# Side-chain requirements of a minibinder against a scytalone dehydratase-related protein

A site that mixes aromatic and aliphatic surfaces with polar groups poses a chemical problem: a binder must cover the nonpolar surface while supplying partners for the polar atoms it takes out of water. The target here, a protein related to scytalone dehydratase from the Fusarium fujikuroi species complex, presents such a site across helices, strands and loops. All structures and binding effects described below are computational predictions, not experimental measurements.

Target sequence: MTFEIYIPDNLTFQDYIAVVQTARVWADGYDKKSEERILAALAPEVSVDYTLIVPAWGIKQYKAAEFAALWLSQEHLGLKPLLTQHLLAQPYFKKVTADEIVVEWQQLASHGRLQDDGESARDASAARINETSDGRSHMEHQFVRVGGLWKIARITPSLLYQTGDFMRIRRPAGDQ

Starting minibinder, 80 residues: QRVNLKLPGQKHLSPATKEQMNDLATEAYEKDATPHEQVLYLMKNARDYLTKNVDLTKKEVESVVDEVKDSFVPQVFLPF

Predicted starting complex, target first:
Amino acid sequence: MTFEIYIPDNLTFQDYIAVVQTARVWADGYDKKSEERILAALAPEVSVDYTLIVPAWGIKQYKAAEFAALWLSQEHLGLKPLLTQHLLAQPYFKKVTADEIVVEWQQLASHGRLQDDGESARDASAARINETSDGRSHMEHQFVRVGGLWKIARITPSLLYQTGDFMRIRRPAGDQ
Amino acid sequence: QRVNLKLPGQKHLSPATKEQMNDLATEAYEKDATPHEQVLYLMKNARDYLTKNVDLTKKEVESVVDEVKDSFVPQVFLPF
């Protein structure tokens, strides 16, 4: 049995760029703590399939604003002493139609804990990081057309492995 | 390290019940197990405790268990 590399014959360059830019804006939304960027990247409703990383967590449905509020909250990626970089590398196109594009990304989700309480240390030149927890994953996006624009409607993380102690790096601001 | 769950949809639960959920979540986190196994442990024990000790319908028990799970998983494991 031979793996067949998918080469879409109907992907325009404009759609390619739109998809790549949209996924980058989504990742930047986490890293820049920007609700505006997350909302710009998402369809009005988005689903997240968590079953490939923690099967018991299931598939969740969100309005885009609910998704952004959840993940940018101080309980999650909005925790002030937590710096992140969500690096999306090579796109692999899995499906291209007039109404749907599916892309799988190689992703490194880097999380670092600042040693002070975080507000003044957002200056990168002064940042001191002793603790990290990184996730290496394949991140799948399903894109759909919304008003002629490609937007993310489904997110499916597939974790390869995680390093560090995530519970420890997300301890409340000020905790040692 | 103690797990402190956020249960915003469960304002009616007593502080003692919420602390019991935190105790169970801390036990789950401390298990030498995969995140999936920790979640299953937590869900089973939370359901058992709530069924036996809190005046809730089956639906209300499952609502609490779901929110306990949803608060626990992103504290232990970050999908993003």
């Amino acid at each position: 049995m031979t793996f067949e590399i998918y080469i879409p014959d109907n992907l325009t360059f404009q759609d390619y760029i739109a998809v790549v830019q949209t996924a980058r804006v989504w990742a930047d939304g986490y890293d820049k703590k920007s609700e505006e960027r997350i909302l710009a990247a998402l369809a009005p409703e988005v689903s997240v399939d968590y079953t490939l990383i923690v099967p018991a967590w299931g598939i969740k449905q969100y309005k885009a604003a609910e998704f952004a509020a959840l993940w940018l909250s101080q309980e999650h990626l909005g925790l002030k002493p937590l710096l992140t970089q969500h690096l999306l590398a090579q796109p692999y196109f899995k499906k291209v139609t007039a109404d749907e594009i599916v892309v799988e990304w190689q992703q490194l989700a880097s999380h670092g804990r600042l040693q002070d309480d975080g507000e003044s240390a957002r200056d990168a030149s002064a940042a001191r990081i002793n603790e990290t927890s990184d996730g290496r994953s394949h991140m799948e996006h399903q894109f759909v057309r919304v008003g002629g624009l490609w937007k993310i409607a489904r997110i499916t993380p597939s974790l390869l492995y995680q390093t560090g102690d995530f519970m420890r790096i997300r301890r409340p601001a000020g905790d040692q | 390290q103690r797990v402190n769950l956020k249960l915003p949809g469960q304002k009616h639960l007593s502080p003692a019940t919420k602390e019991q959920m935190n105790d169970l979540a801390t036990e789950a986190y401390e298990k030498d197990a995969t995140p999936h196994e920790q979640v299953l442990y937590l869900m089973k024990n939370a359901r058992d405790y709530l069924t036996k000790n809190v005046d809730l319908t089956k639906k209300e028990v499952e609502s609490v268990v779901d929110e306990v799970k949803d608060s626990f998983v992103p504290q232990v494991f970050l999908p993003f």

In the starting model, the binder's third helix lies against target Val54 and Trp57, and its C-terminal tail reaches among aromatic residues including target Trp26, Tyr30, Tyr50 and Trp71. Binder Gln1 and Tyr29 meet the target segment from Asp165 to Arg168. Each step makes one or more replacements in the best binder so far, called the parent, and is judged against it.

## Step 1. Positions 1, 2 and 76

Upon p.Gln1Lys/p.Arg2Asp/p.Val76Ala, the complex is predicted to form far less readily. The variant cannot be placed reliably on the target. In the parent, all three positions border target Met167: Gln1 hydrogen-bonds to its backbone and also lies against target Arg168, Arg2 grazes it, and Val76 rests on it from the third helix. Alanine offers less nonpolar surface, and lysine brings a positive charge near an arginine. Either could contribute, but the effects cannot be separated. The starting design remains the parent.

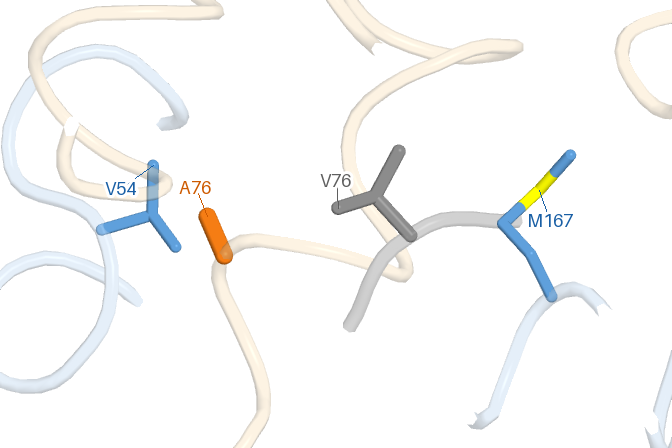
p.Val76Ala laid onto the parent's pose near target Val54 and Met167, with the old side chain gray, the new one orange and target residues blue. Each close-up shows one of several predicted models, with close polar atoms joined by dashes; the text counts only contacts that most of the models share.

## Step 2. Position 79

With p.Pro79Lys, the modelled complex seems far more loosely bound. Pro79, in the binder's tail, nestles against target Tyr50, Ile53, Trp57, Trp71 and Pro157, whereas no dependable arrangement emerges with lysine. A compact ring that restrains the backbone gives way to a flexible, charged chain, which this version of the tail apparently cannot accommodate. The replacement is dropped.

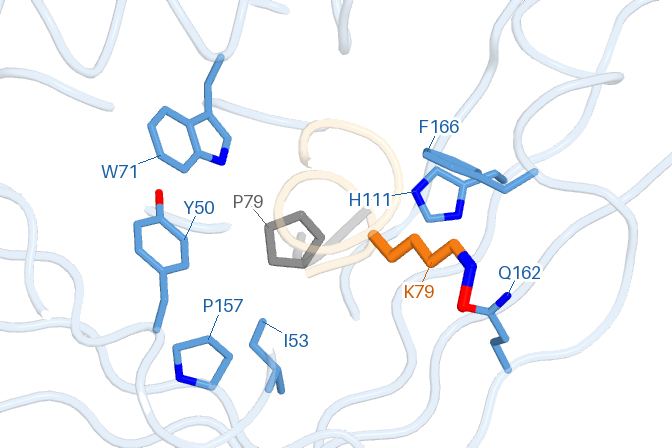
p.Pro79Lys with target Tyr50, Ile53, Trp71, His111 and Pro157.

## Step 3. Positions 78, 79 and 80

For the binder carrying p.Leu78Asn/p.Pro79Phe/p.Phe80Tyr, association is predicted to be favored over the parent. Leu78 lies against target Trp71, Leu77, His111 and Phe166; Asn78 retains Phe166 and forms a backbone hydrogen bond to target Gln162. Phe79 keeps proline's contacts with target Tyr50, Ile53 and Trp57, exchanging Trp71 and Pro157 for Val54. Tyr80 occupies much the same aromatic pocket as phenylalanine and adds a hydrogen bond to target Tyr50.

Aromatic packing combined with new polar contacts plausibly suits this mixed surface, although no single replacement can take the credit. The variant becomes the parent.

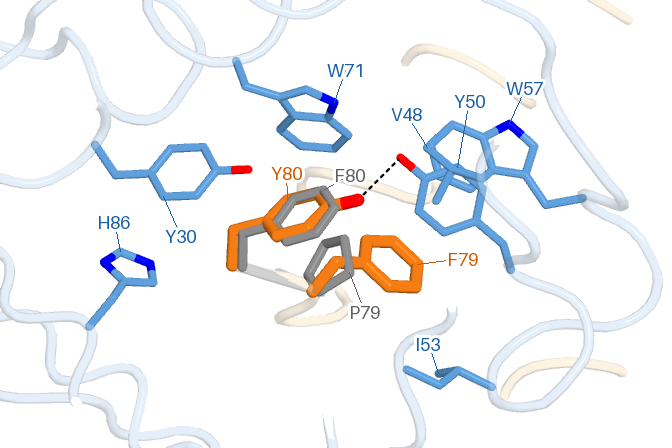
p.Pro79Phe and p.Phe80Tyr with target Tyr30, Tyr50, Ile53, Trp57 and Trp71.

## Step 4. Positions 30, 78 and 79

In predicted binding, the p.Glu30Lys/p.Asn78Leu/p.Phe79Lys variant is severely impaired. Position 78 leaves target Gln162 and Phe166 for Leu70, Trp71 and His76. Lys79 abandons the hydrophobic patch held by phenylalanine, lying instead along target His111 and Phe166 and hydrogen-bonding to Gln162 and, through its backbone, His86. The binder's second helix loses some hold on target Ala56.

The new tail contacts look chemically reasonable and do not explain so large a decline. The charge reversal at position 30, in the first helix, could act indirectly, since neither residue there steadily touches the target. The parent is retained.

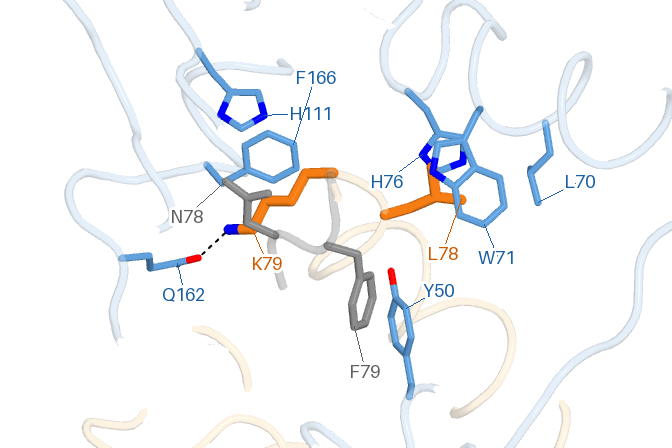
p.Asn78Leu and p.Phe79Lys with target Leu70, Trp71, His76, His111, Gln162 and Phe166.

## Step 5. Positions 40, 77 and 80

Given p.Leu40Glu/p.Phe77Tyr/p.Tyr80Phe, the variant is expected to roughly equal the parent in binding the target. Position 40, in the second helix, only brushes target Ala56 before and after, and either ring at 77 rests on target Val54. Phe80 stays in the aromatic pocket and picks up target Ile155, but loses the hydrogen bonds to Tyr50 and His86. Binder His36 and Val39 also release target Ala56. Unless the replacements offset one another, the hydroxyl at position 80 appears dispensable in this parent. None of the three is carried forward.

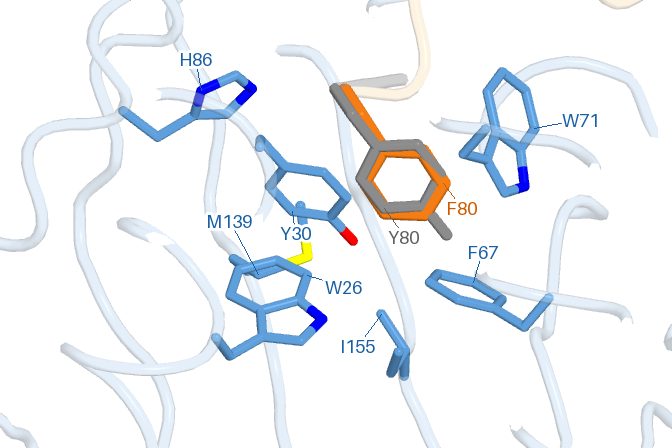
p.Tyr80Phe with target Trp26, Tyr30, Phe67, Trp71, Met139 and Ile155.

## Step 6. Positions 74, 78 and 79

The p.Pro74Lys/p.Asn78Leu/p.Phe79Lys variant's engagement with the target is predicted to intensify. In the third helix, Pro74 touches target Trp57, Trp71 and His76; Lys74 keeps Trp57 and makes a backbone hydrogen bond to His76, while the one to Arg170 is lost. The binder shifts, and its Tyr29 gains hydrogen bonds to the backbone of target Phe166 and Met167.

The tail residues roughly trade surfaces. Leu78 leaves target Gln162 and Phe166 for Tyr50, Leu70, Trp71 and His76. Lys79 moves from the Tyr50 and Trp57 patch to target His111 and Phe166, hydrogen-bonding to Gln162 and, through its backbone, His86 and His111. Lysine may fit because its methylene groups can lie along rings while its amine remains free for polar partners.

The same tail appears in step 4, so the opposite outcome points to Lys74, the retention of Glu30, or both. Removing a helical proline may let the backbone adjust. This variant is the new parent.

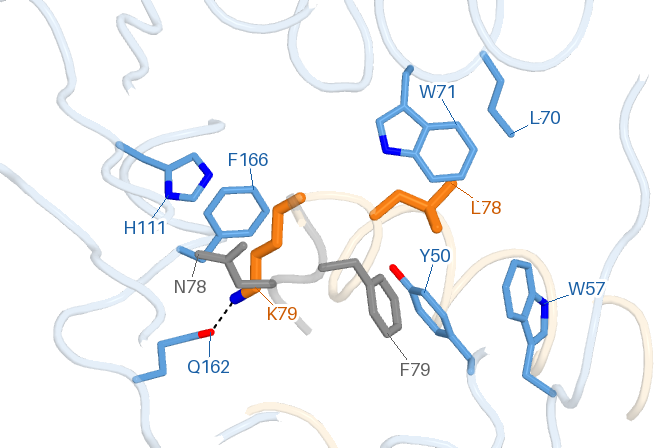
p.Asn78Leu and p.Phe79Lys with target Tyr50, Leu70, Trp71, His111, Gln162 and Phe166.

## Step 7. Position 70

Upon p.Asp70Val, the complex is computed to form much less readily. Asp70, in the third helix, hydrogen-bonds to target Trp57, and the model yields no trustworthy placement once it is replaced. Valine cannot accept that bond, offers no charge to complement nearby target Lys60, and is a relatively poor helix former. These effects may add together. Asp70 stays.

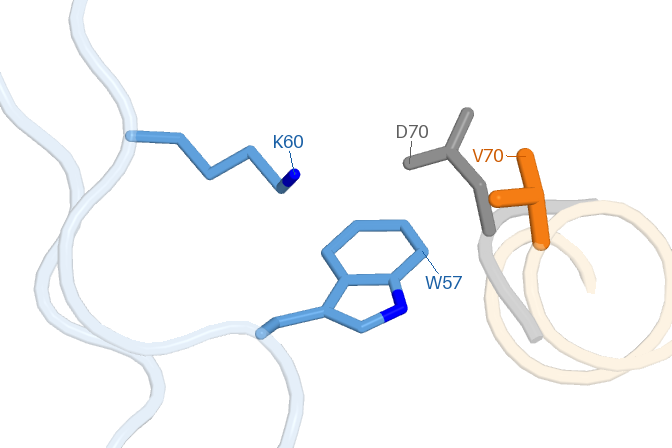
p.Asp70Val with target Trp57 and Lys60.

## Step 8. Positions 2, 6 and 79

With p.Arg2Gln/p.Lys6Leu/p.Lys79Val, the predicted complex seems much more loosely bound. The two N-terminal positions contribute little directly: residue 2 still skims target Met167, and residue 6 loses a marginal contact with target Glu75. Val79, however, turns to target Tyr50 and Trp57, giving up lysine's packing on His111 and Phe166 and all its hydrogen bonds. The binder moves, and its Tyr29 loses part of its hold on target Asp165 and Phe166. The short, nonpolar valine is the likeliest cause, though it is not tested alone. The parent stands.

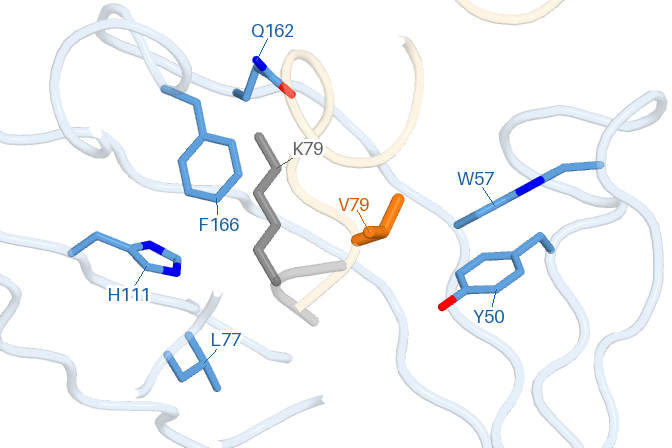
p.Lys79Val with target Tyr50, Trp57, His111, Gln162 and Phe166.

## Step 9. Positions 29, 75 and 79

For the binder carrying p.Tyr29Lys/p.Gln75Glu/p.Lys79Phe, predicted association is strongly disfavored relative to the parent. Its position on the target is uncertain. Tyr29, in the first helix, combines packing with hydrogen bonds across target Asp165 to Met167, a role lysine is unlikely to reproduce. Gln75 touches target Met167 and bonds through its backbone to Arg170. Phenylalanine cannot supply the side-chain hydrogen bond that Lys79 offers target Gln162, although it is accommodated in step 3 with different neighbors. The cause remains unresolved, and the variant is set aside.

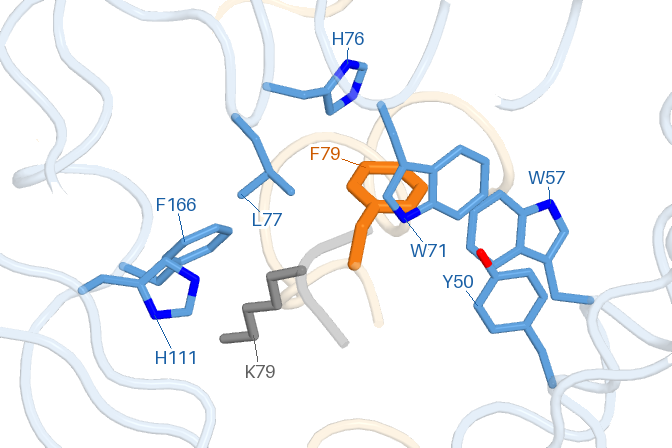
p.Lys79Phe with target Tyr50, Trp57, Trp71, His111 and Phe166.

## Step 10. Position 1

In predicted binding, the p.Gln1Gly variant is improved. Glutamine lies against target Met167 and Arg168, whereas glycine gives up that packing and forms a backbone hydrogen bond to target Asp165. Without a side chain, the flexible N-terminus can presumably approach the acidic residue more easily. Binder Pro35 also gains contact with target Ile53. As the only replacement, Gly1 accounts for the gain, and it passes into the parent.

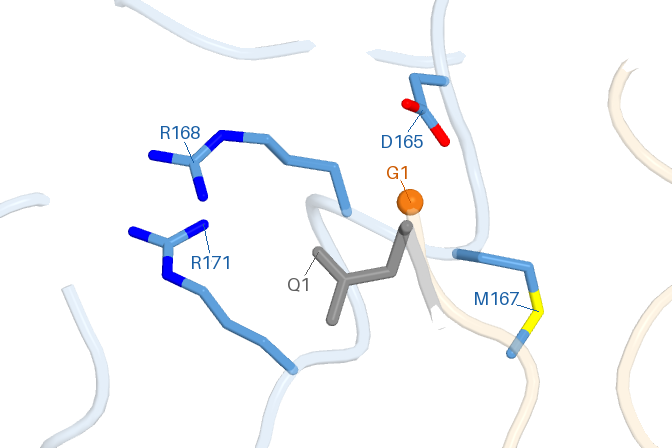
p.Gln1Gly with target Asp165, Met167 and Arg168.

## Step 11. Position 78

Given p.Leu78Gly, the variant is expected to fall short of the parent in binding the target. Leucine fills the space among target Tyr50, Trp57, Leu70, Trp71 and His76, while glycine offers only a backbone hydrogen bond to Trp71. That bond apparently cannot make up for the lost nonpolar packing and a more mobile tail. Leu78 is kept.

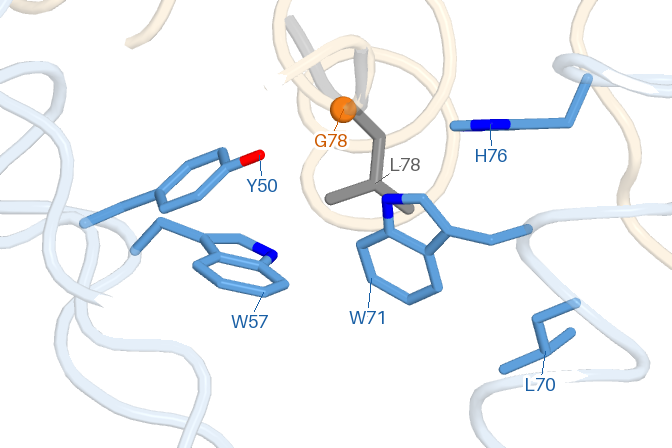
p.Leu78Gly with target Tyr50, Trp57, Leu70, Trp71 and His76.

## Step 12. Positions 1, 29 and 39

The p.Gly1Asp/p.Tyr29Trp/p.Val39Ile variant's modelled engagement with the target fades sharply. No credible binding geometry is obtained. Aspartate would put a negative charge where Gly1 bonds to target Asp165. Tryptophan is bulkier than Tyr29 and lacks its hydroxyl, and isoleucine enlarges a second-helix residue already resting on target Val54. Repulsion and crowding are both plausible, but cannot be distinguished. The parent is unchanged.

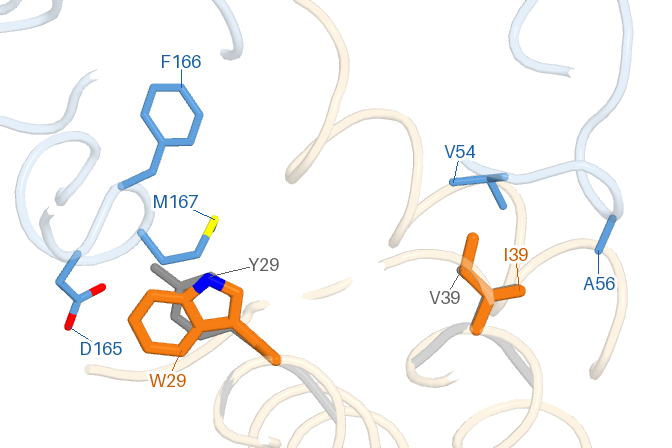
p.Tyr29Trp and p.Val39Ile laid onto the parent's pose, with target Val54, Asp165, Phe166 and Met167.

## Step 13. Position 73

Upon p.Val73Gly, the complex is predicted to form less readily. Val73 sits against target Tyr50 and Trp57 from the third helix, whereas glycine scarcely reaches Trp57. Binder Lys69 and Phe77 move onto that tryptophan, but hydrogen bonds from binder Lys69, Asp70 and Phe77 to target Ala56, Trp57 and Tyr50, respectively, are lost. Valine seems to hold the helix at a useful spacing. The replacement is not adopted.

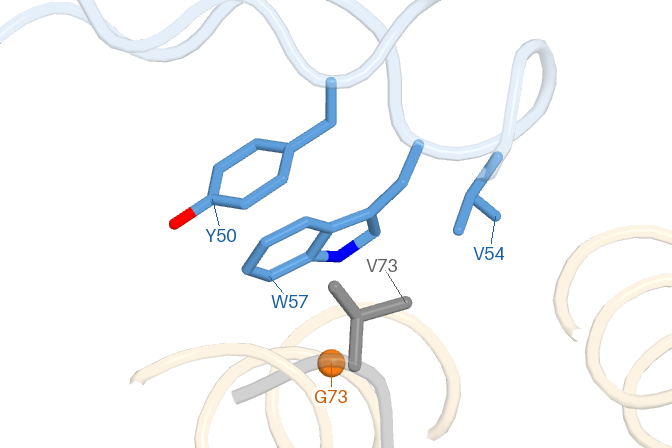
p.Val73Gly with target Tyr50, Val54 and Trp57.

## Step 14. Position 73

With p.Val73Phe, the computed complex seems more loosely bound. Phenylalanine preserves valine's contacts with target Tyr50 and Trp57 and adds Val54. Yet, as with glycine, binder Lys69 loses its hydrogen bond to the backbone of target Ala56, and binder Asp70 loses its bond to Trp57. Both smaller and larger residues thus appear to disturb the seating of the helix, and extra packing does not compensate. Val73 remains.

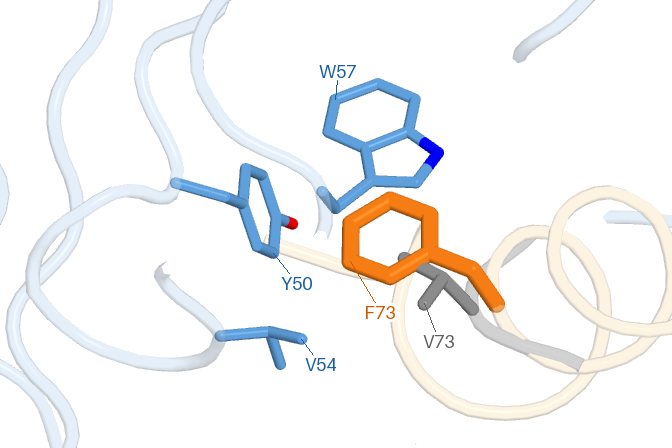
p.Val73Phe with target Tyr50, Val54 and Trp57.

## Step 15. Positions 2, 29 and 79

For the binder carrying p.Arg2Glu/p.Tyr29Arg/p.Lys79Met, association is predicted to be heavily disfavored relative to the parent. The model again settles on no reliable complex. Arg2 has only a glancing contact with target Met167, but the other two positions are closely engaged. Arginine might pair with target Asp165, yet lacks the shape of Tyr29. Methionine resembles the hydrocarbon part of Lys79 without the amine available to target Gln162. No individual effect is isolated, and the parent is retained.

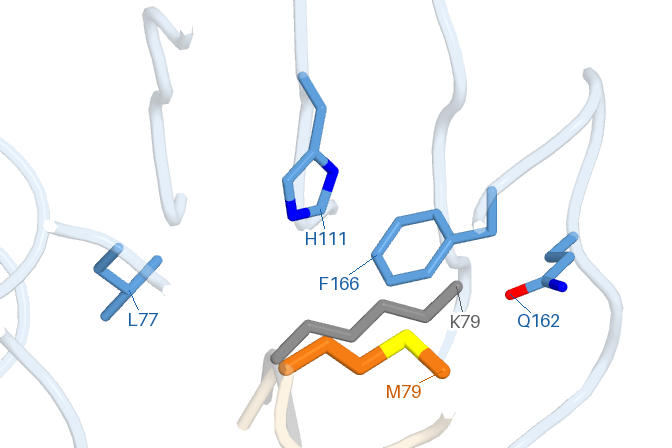
p.Lys79Met with target Leu77, His111, Gln162 and Phe166.

## Step 16. Positions 29, 74 and 78

In predicted binding, the p.Tyr29Gln/p.Lys74Glu/p.Leu78Val variant is greatly impaired. Gln29 still touches target Met167 but makes none of tyrosine's hydrogen bonds. Glu74 exchanges the backbone bond to target His76 for contact with Leu70. The shorter Val78 retains target Trp71 and His76 but loses Tyr50, Trp57 and Leu70. Salt bridges appear from binder Lys6 to target Glu75 and from binder Asp70 to target Lys60, but apparently cannot offset the combined losses. The variant is not kept.

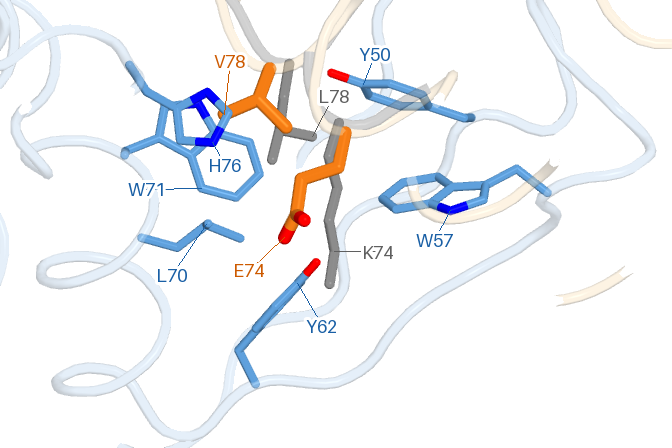
p.Lys74Glu and p.Leu78Val with target Tyr50, Trp57, Leu70, Trp71 and His76.

## The resulting design and the requirements of the site

The best design is that of step 10, which differs from the start by p.Gln1Gly/p.Pro74Lys/p.Pro79Lys/p.Phe80Tyr, with Leu78 restored along the way. It is predicted to bind far better than the starting design, and its interface is modelled with confidence.

Final sequence: GRVNLKLPGQKHLSPATKEQMNDLATEAYEKDATPHEQVLYLMKNARDYLTKNVDLTKKEVESVVDEVKDSFVKQVFLKY

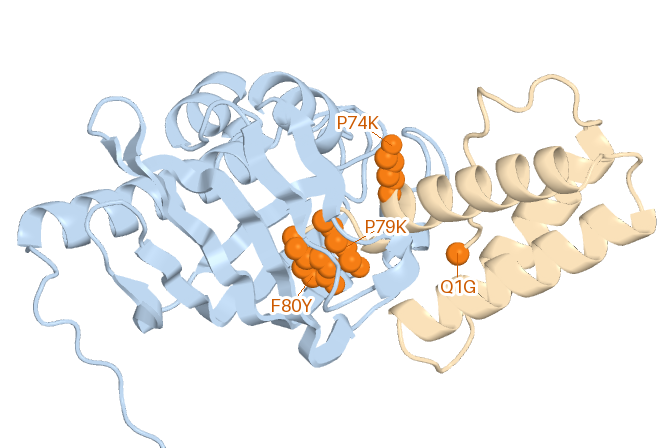
The whole final complex, with the target pale blue, the binder pale orange and side chains that differ from the start as orange spheres.

In the binder's tail, the predictions favor a leucine-sized nonpolar residue at 78 among target Tyr50, Trp57, Leu70 and Trp71, and lysine at 79 along target His111 and Phe166, within reach of Gln162. That lysine depends on context: it is unfavorable alone in the starting design and is favored only in designs that also carry Lys74 and Tyr80. Position 80 is aromatic throughout, and its final tyrosine lies against target Ile53, Ser137, Pro157 and Leu159.

In the third helix, the predictions favor Asp70 as a hydrogen-bond partner for target Trp57 and a modestly sized valine at 73. Near target Asp165 to Met167, they favor glycine at position 1 and tyrosine at 29, although Tyr29 is only ever replaced together with other residues. They argue against a nonpolar residue at 70, removing the side chain at 73 or 78, and enlarging 73 at the expense of neighboring hydrogen bonds.